# Editing an antibody Fv against a Collinsella DNA methyltransferase

The target is a DNA methyltransferase from Collinsella, and the sequence used here may be just one domain of the protein.

Target sequence: MGKVLDEDLVYEILSVVAEIPAGCVASYGQIARLIGREKNSRLVGAVLSEADRYGDYPCHRVVNHAGRLAPNFPDQRALLTEEGVAFRDNGCVDMKKHQWNE

The binder is an antibody Fv, and each chain is numbered sequentially, without an antibody numbering scheme.

Starting design: VH: EVQLVESGGGLVQPGGSLKLSCAASGFTFSLLEIHWVRQASGKGLEWVGRIKLNVFNYATAYAASMRGRLTISRDDSKNTAFLQMNSLKSDDTAMYYCVIIRVRQPLQWGQGTLVTVSS VL: DIVMTQSPLSLSVTPGEPASISCRSSQSVVSRSGTTVLEWYLQKPGQSPQPLIYLVSKRASGVPDRFSGSGSGTDFTLKIIRVEAEDAGTYYCMQGSHVPSTFGQGTRLEIK

The site combines a helical stretch of the target, from Glu7 to Glu19, with helical residues Leu34, Ile35 and Arg61, and with loops at Ile20 to Ala22 and Gly55 to Tyr57. It mixes acidic side chains with aliphatic and aromatic ones.

Every structure and outcome here is a computed view of the interface, and none is a laboratory measurement. Each round makes an edit to the best design so far, the incumbent, and compares the two.

Round 1. Heavy-chain leucine 53, in CDR-H2, is changed to histidine. The leucine only grazes target Ser15. The edit is predicted to weaken binding greatly and is dropped. The variant cannot be placed on the target with confidence. So slight a contact does not explain the loss, though leucine may help hold the loop in a shape that a polar ring disturbs.

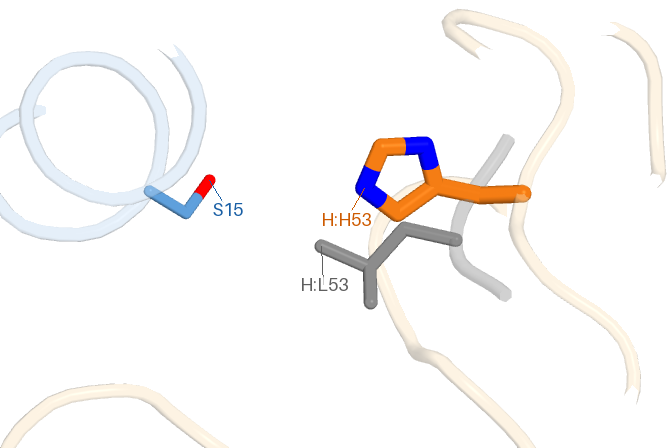
Heavy-chain leucine 53 to histidine near target Ser15, with the old side chain gray, the new one orange and target residues blue. Only one of the repeated predictions is pictured each time, with dashes for its possible hydrogen bonds; the description keeps to bonds found in a majority of the models.

Round 2. Heavy-chain valine 55, also in CDR-H2, becomes lysine. The valine rests against target Val16, Leu34 and Ile35. Predicted affinity decreases sharply, so valine stays. No reliable pose emerges for the variant. These target residues form a hydrophobic patch, which probably suits a compact nonpolar side chain much better than a long, charged one that prefers water.

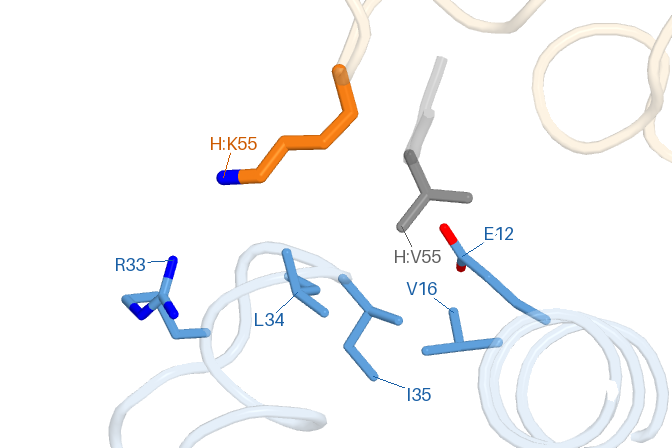
Heavy-chain valine 55 to lysine, overlaid on the earlier pose, with target Val16, Leu34 and Ile35.

Round 3. Heavy-chain leucine 53, with its glancing contact to target Ser15, is now changed to valine. The variant underperforms in silico by a wide margin and is discarded. Again, its position on the target is uncertain. Valine is nonpolar too, so hydrophobicity alone seems insufficient. Leucine's particular length and branching may support the loop, although the contacts cannot confirm this.

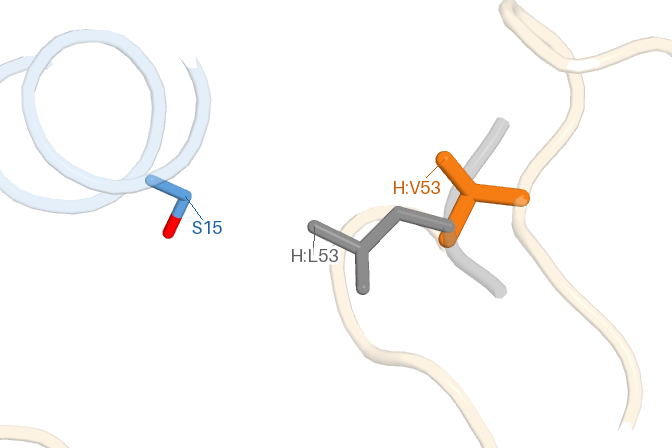
Heavy-chain leucine 53 to valine, overlaid on the earlier pose, near target Ser15.

Round 4. In CDR-H3, the edit is heavy-chain arginine 104 to valine. The arginine hydrogen-bonds to the backbone of target Asp56 and lies against Asp56 and Tyr57. The edit is predicted to be beneficial, and this variant becomes the incumbent. Valine makes no lasting contact with the target, but heavy-chain Arg102 gains a hydrogen bond to target Tyr11, and light-chain Lys58 forms a salt bridge with target Asp56. Removing a long side chain may let the surrounding loops settle better.

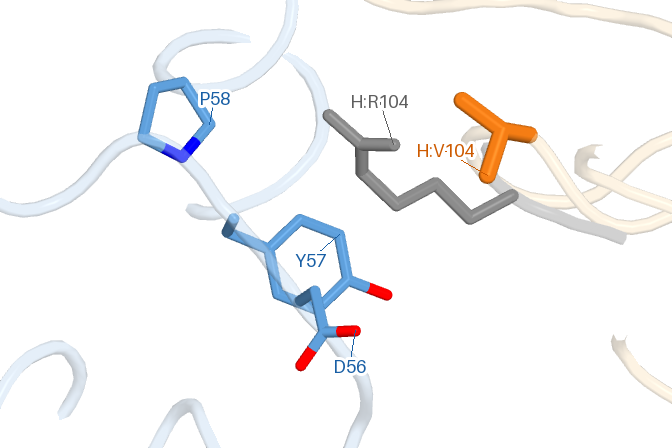
Heavy-chain arginine 104 to valine, with target Asp56, Tyr57 and Pro58.

Round 5. Next door, heavy-chain valine 103 is replaced by tryptophan. The valine nestles among target Tyr11, Ser15 and Tyr57. This is expected to hurt binding badly, and the incumbent stands. The variant has no dependable docking arrangement. Valine sits where the target's helix meets its loop, and a large fused ring probably cannot fit there without pushing the partners apart.

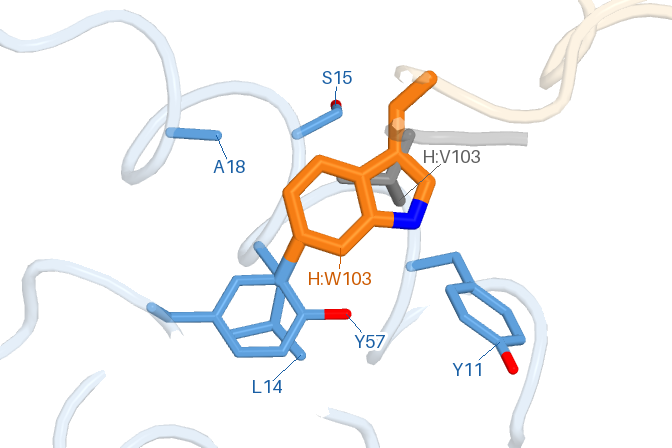
Heavy-chain valine 103 to tryptophan, with target Tyr11, Leu14, Ser15, Ala18 and Tyr57.

Round 6. Light-chain serine 33, in CDR-L1, becomes alanine. In the incumbent, the serine's backbone hydrogen-bonds to target Arg61. Predicted affinity increases, and the alanine is carried forward alongside heavy-chain Val104. The backbone hydrogen bond remains, so the contacts do not account for the gain. One possibility is that the hydroxyl was shielded from water without a steady partner, a cost that alanine avoids.

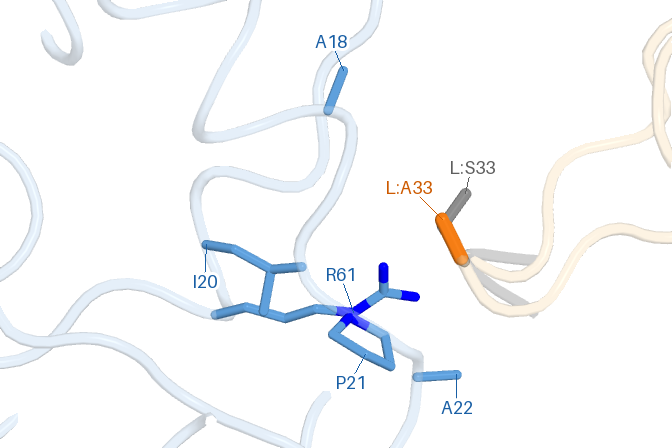
Light-chain serine 33 to alanine, with target Ala18, Ile20, Pro21, Ala22 and Arg61.

Round 7. Light-chain alanine 33, whose backbone bonds to target Arg61, is changed to tyrosine. A large drop in predicted affinity follows, so alanine is retained. The complex can no longer be modelled with confidence. A backbone hydrogen bond needs the loop to come close to the target, and a bulky ring likely prevents an approach that serine and alanine both allow.

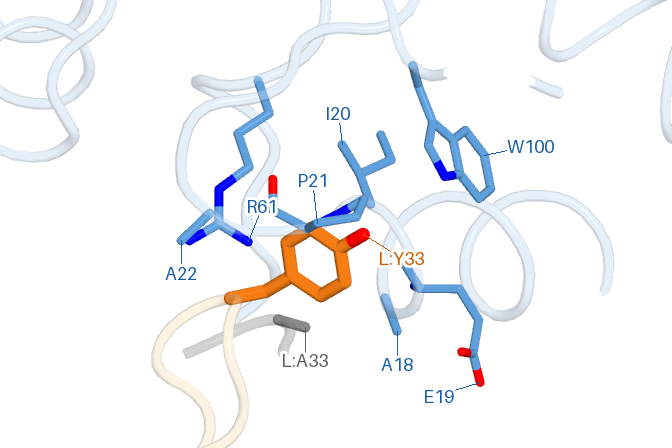
Light-chain alanine 33 to tyrosine, overlaid on the earlier pose, with target Ala18 to Ala22 and Arg61.

Round 8. Back in CDR-H2, heavy-chain phenylalanine 56 becomes histidine. The phenyl ring lies against target Val16 and Glu19. The edit is predicted to be strongly deleterious and is set aside. No trustworthy pose is found. Histidine is also aromatic, but it is smaller and more polar, so it probably covers this part of the helix less well.

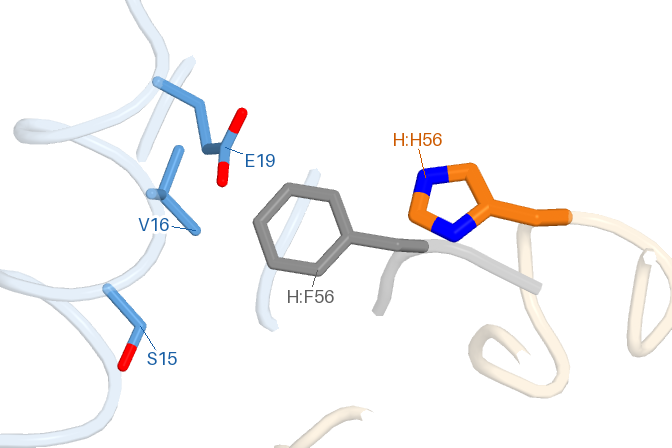
Heavy-chain phenylalanine 56 to histidine, overlaid on the earlier pose, with target Ser15, Val16 and Glu19.

Round 9. The same heavy-chain phenylalanine 56, touching target Val16 and Glu19, is changed to methionine. This variant falls far short of the incumbent in silico, and phenylalanine stays. Methionine still reaches Glu19 but loses Val16. Together with the histidine result, this suggests that the position needs a side chain that is both broad and nonpolar, as a phenyl ring is.

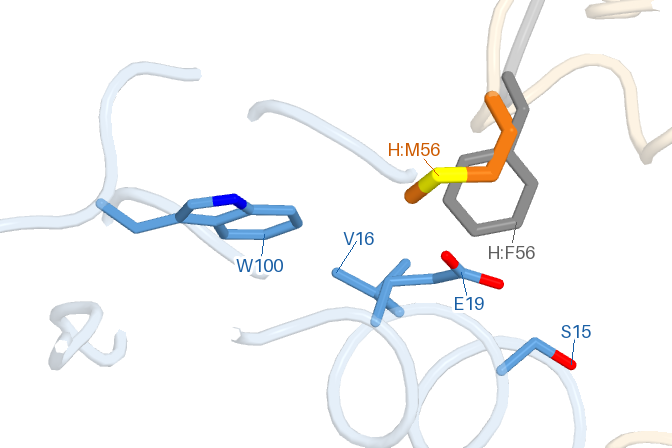
Heavy-chain phenylalanine 56 to methionine, with target Ser15, Val16, Glu19 and Trp100.

Round 10. In CDR-H3, heavy-chain arginine 102 becomes asparagine. The arginine both leans on target Tyr11 and hydrogen-bonds to it. The edit is predicted to weaken binding and is not kept. Asparagine has no persistent target contact, and heavy-chain Val103 slips away from target Ser15 and Tyr57. Heavy-chain Phe27 picks up Tyr11 and heavy-chain Val104 picks up Tyr57, apparently without compensating. A short polar side chain may be unable to steady the loop against Tyr11.

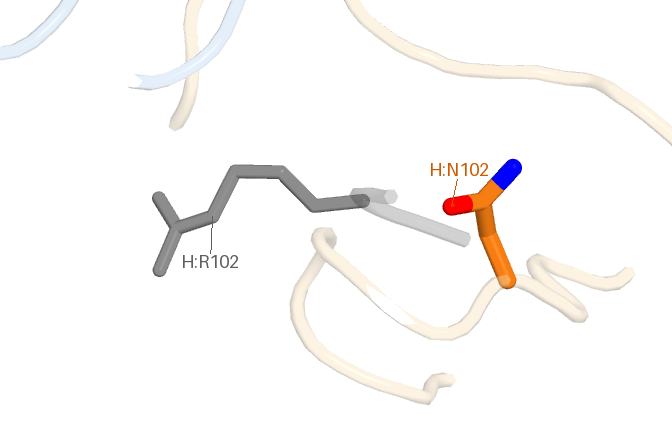
Heavy-chain arginine 102 to asparagine, with the old binder overlaid on the new pose and no target residue near enough to draw.

Round 11. In CDR-H1, the edit is heavy-chain leucine 31 to glutamine. The leucine sits against target Asp8 and Glu12. Binding is predicted to weaken substantially, leaving the incumbent in place. The Fv adopts a different pose, in which glutamine hydrogen-bonds to the backbone of target Asp56 and touches Tyr57. Even acidic residues have nonpolar carbons, and leucine's fit against them may help fix the original orientation.

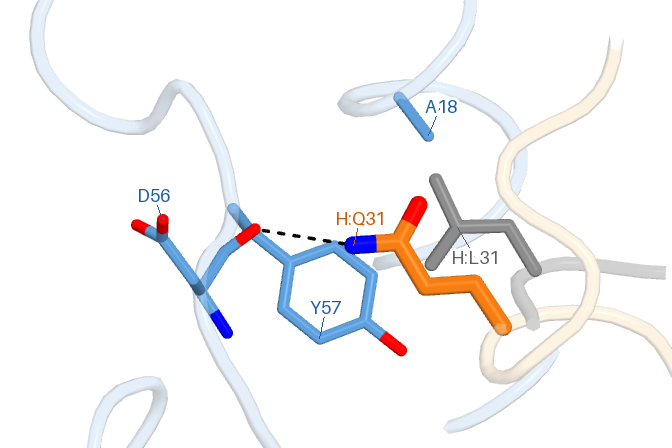
Heavy-chain leucine 31 to glutamine, with the old binder overlaid on the new pose, near target Ala18, Asp56 and Tyr57.

Round 12. Heavy-chain valine 55, seated on target Val16, Leu34 and Ile35, is changed to phenylalanine. The edit is expected to hurt considerably and is rejected. The prediction settles on no convincing pose. Phenylalanine matches the patch's hydrophobic character, so size is the likely problem. Like lysine, it probably extends beyond the space that valine fills.

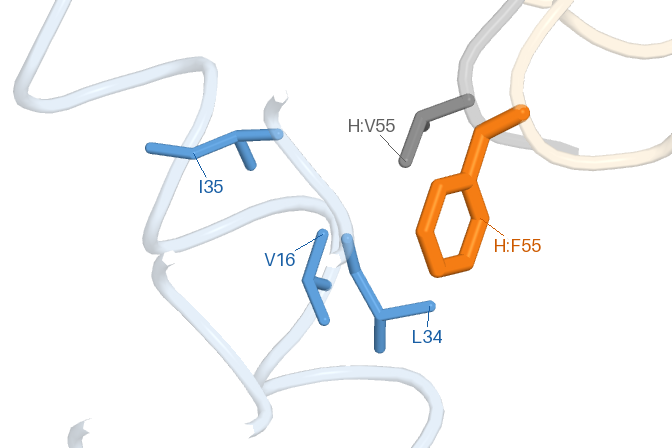
Heavy-chain valine 55 to phenylalanine, overlaid on the earlier pose, with target Val16, Leu34 and Ile35.

Round 13. Heavy-chain valine 104, which has no lasting target contact, becomes glutamine. The variant outperforms the incumbent in silico and replaces it, retaining light-chain Ala33. Glutamine hydrogen-bonds to the backbone of target Asp56 and rests on Tyr57. The original arginine made similar contacts, so the advantage may lie in making them with a shorter, uncharged side chain.

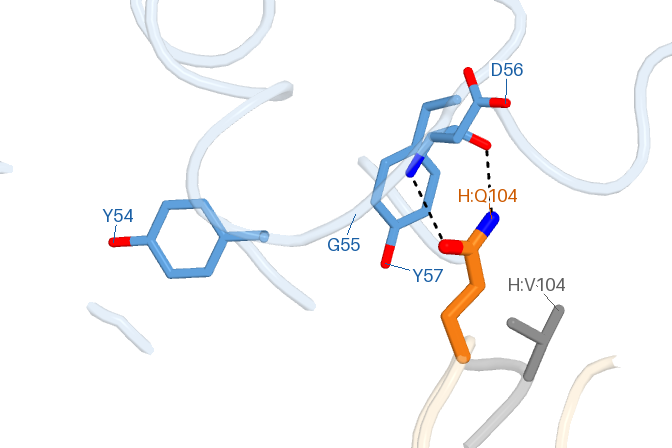
Heavy-chain valine 104 to glutamine, with target Tyr54, Gly55, Asp56 and Tyr57.

Round 14. In CDR-H1, heavy-chain threonine 28 is replaced by isoleucine. The threonine touches target Asp8 and hydrogen-bonds to it. Predicted affinity decreases steeply, and threonine is kept. Isoleucine still touches Asp8 but has no hydroxyl to bond with it. Heavy-chain Leu31 loses Asp8, heavy-chain Arg102 loses its hydrogen bond to target Tyr11, and heavy-chain Phe56 trades target Ser15 for Trp100. These scattered changes suggest that the threonine's hydrogen bond helps align the wider interface.

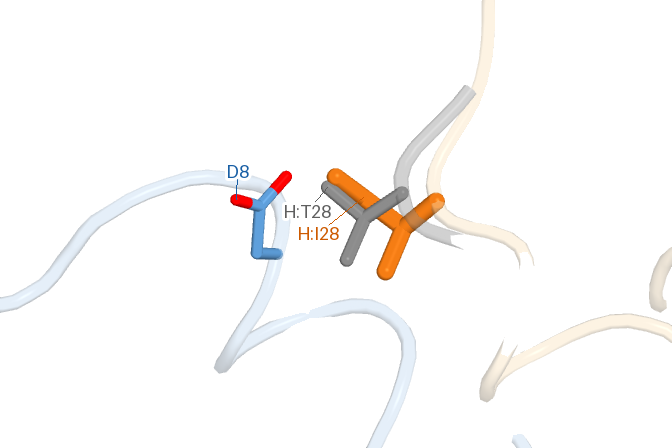
Heavy-chain threonine 28 to isoleucine, beside target Asp8.

Round 15. Heavy-chain glutamine 104 is changed to tryptophan. The glutamine bonds to the backbone of target Asp56 and contacts Tyr57. The edit is predicted to be deleterious, so glutamine remains. Tryptophan spreads across target Ala18, Tyr57 and Pro58, and heavy-chain Glu33 is no longer close to the like-charged target Glu19, but the Asp56 hydrogen bond is gone. The added packing apparently does not repay that loss and the extra bulk.

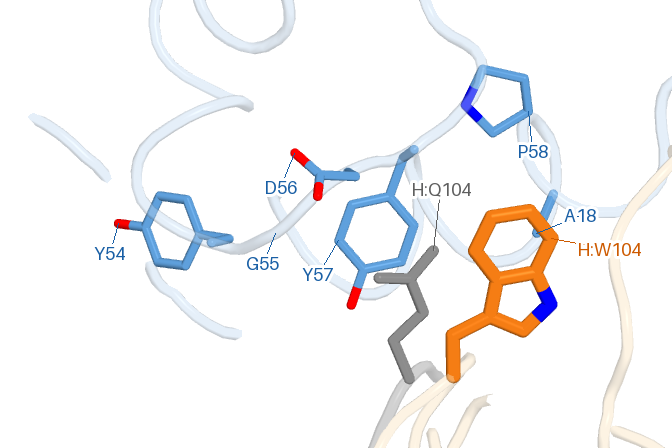
Heavy-chain glutamine 104 to tryptophan, with target Ala18, Asp56, Tyr57 and Pro58.

Round 16. Heavy-chain leucine 31, lying against target Asp8 and Glu12, becomes phenylalanine. The variant underperforms heavily in silico and is not adopted. The ring touches Asp8 and Tyr11 but misses Glu12. Heavy-chain Arg102 loses its hydrogen bond to Tyr11, heavy-chain Val103 loses contact with Tyr11, and heavy-chain Phe56 leaves target Ser15. The ring may crowd CDR-H3 away from the helix. Given the glutamine result, both leucine's shape and its nonpolar character seem to matter.

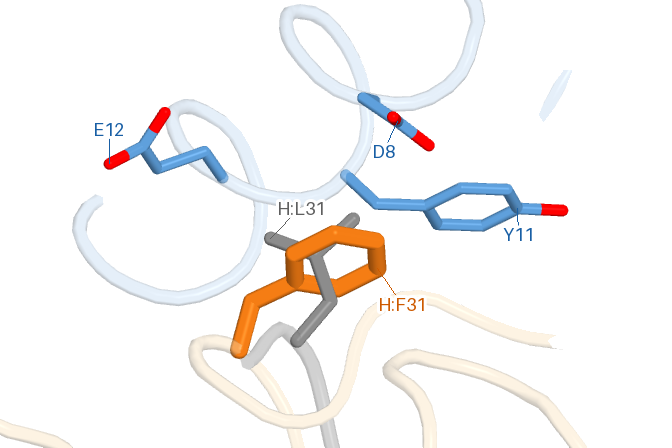
Heavy-chain leucine 31 to phenylalanine, with target Asp8, Tyr11 and Glu12.

Round 17. Heavy-chain arginine 102, which packs against target Tyr11 and hydrogen-bonds to it, is changed to valine. The edit is predicted to be roughly neutral, and the incumbent keeps its arginine. Valine preserves the packing without the hydrogen bond, while heavy-chain Phe27 gains contact with Tyr11 and heavy-chain Val103 loses it. Since asparagine lost the packing and fared worse, nonpolar contact with the ring may matter more here than charge or hydrogen bonding.

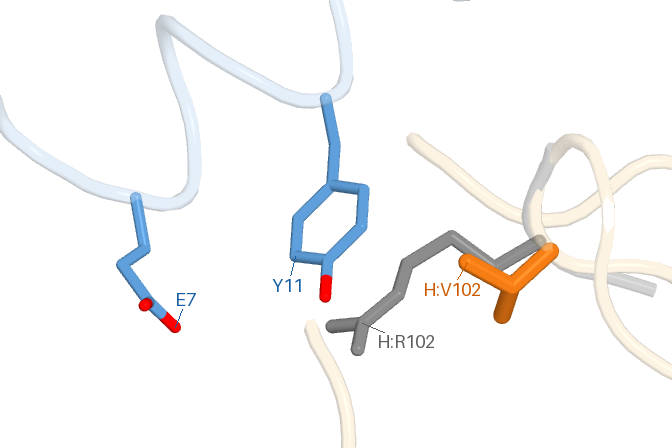
Heavy-chain arginine 102 to valine, with target Glu7 and Tyr11.

The best design overall is the incumbent from round 13. It differs from the start by heavy-chain arginine 104 to glutamine and light-chain serine 33 to alanine. It far outperforms the starting design in silico, and its interface is predicted with confidence.

Final design: VH: EVQLVESGGGLVQPGGSLKLSCAASGFTFSLLEIHWVRQASGKGLEWVGRIKLNVFNYATAYAASMRGRLTISRDDSKNTAFLQMNSLKSDDTAMYYCVIIRVQQPLQWGQGTLVTVSS VL: DIVMTQSPLSLSVTPGEPASISCRSSQSVVSRAGTTVLEWYLQKPGQSPQPLIYLVSKRASGVPDRFSGSGSGTDFTLKIIRVEAEDAGTYYCMQGSHVPSTFGQGTRLEIK

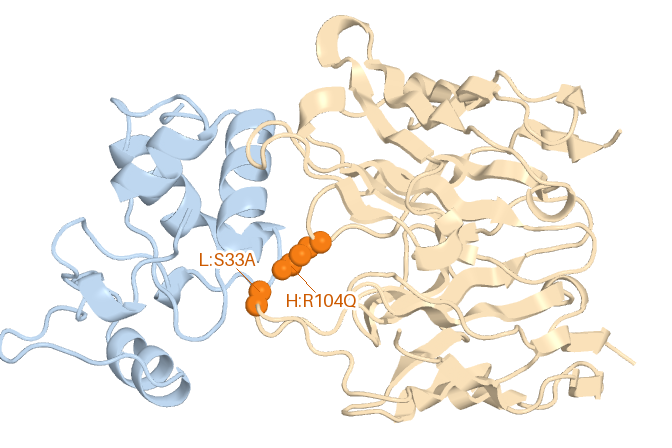
The whole final complex, with the target pale blue, the binder pale orange and the side chains that differ from the start as orange spheres.

Against this target, the predictions favor a close fit along the helix from Asp8 to Glu19. At one end, they favor heavy-chain Thr28 hydrogen-bonding to target Asp8, with heavy-chain Leu31 against Asp8 and Glu12. Further along, they favor compact heavy-chain Val55 on the target's Val16, Leu34 and Ile35 patch, the phenyl ring of heavy-chain Phe56 over Ser15, Val16 and Glu19, and leucine at heavy-chain 53 despite its scant contact. Heavy-chain Lys52 forms a salt bridge with target Glu19, though no edit tests its value.

In CDR-H3, the predictions favor a side chain at heavy-chain 102 that packs against target Tyr11, a small nonpolar one at 103, and a neutral hydrogen-bonding one at 104 that reaches the backbone of target Asp56. At light-chain 33 they favor alanine, with the loop's backbone bonding to target Ala22 and Arg61. They disfavor bulky rings at heavy-chain 31, 55, 103 and 104 and light-chain 33, polar or charged replacements at heavy-chain 31, 53, 55 and 56, and loss of the hydroxyl facing target Asp8.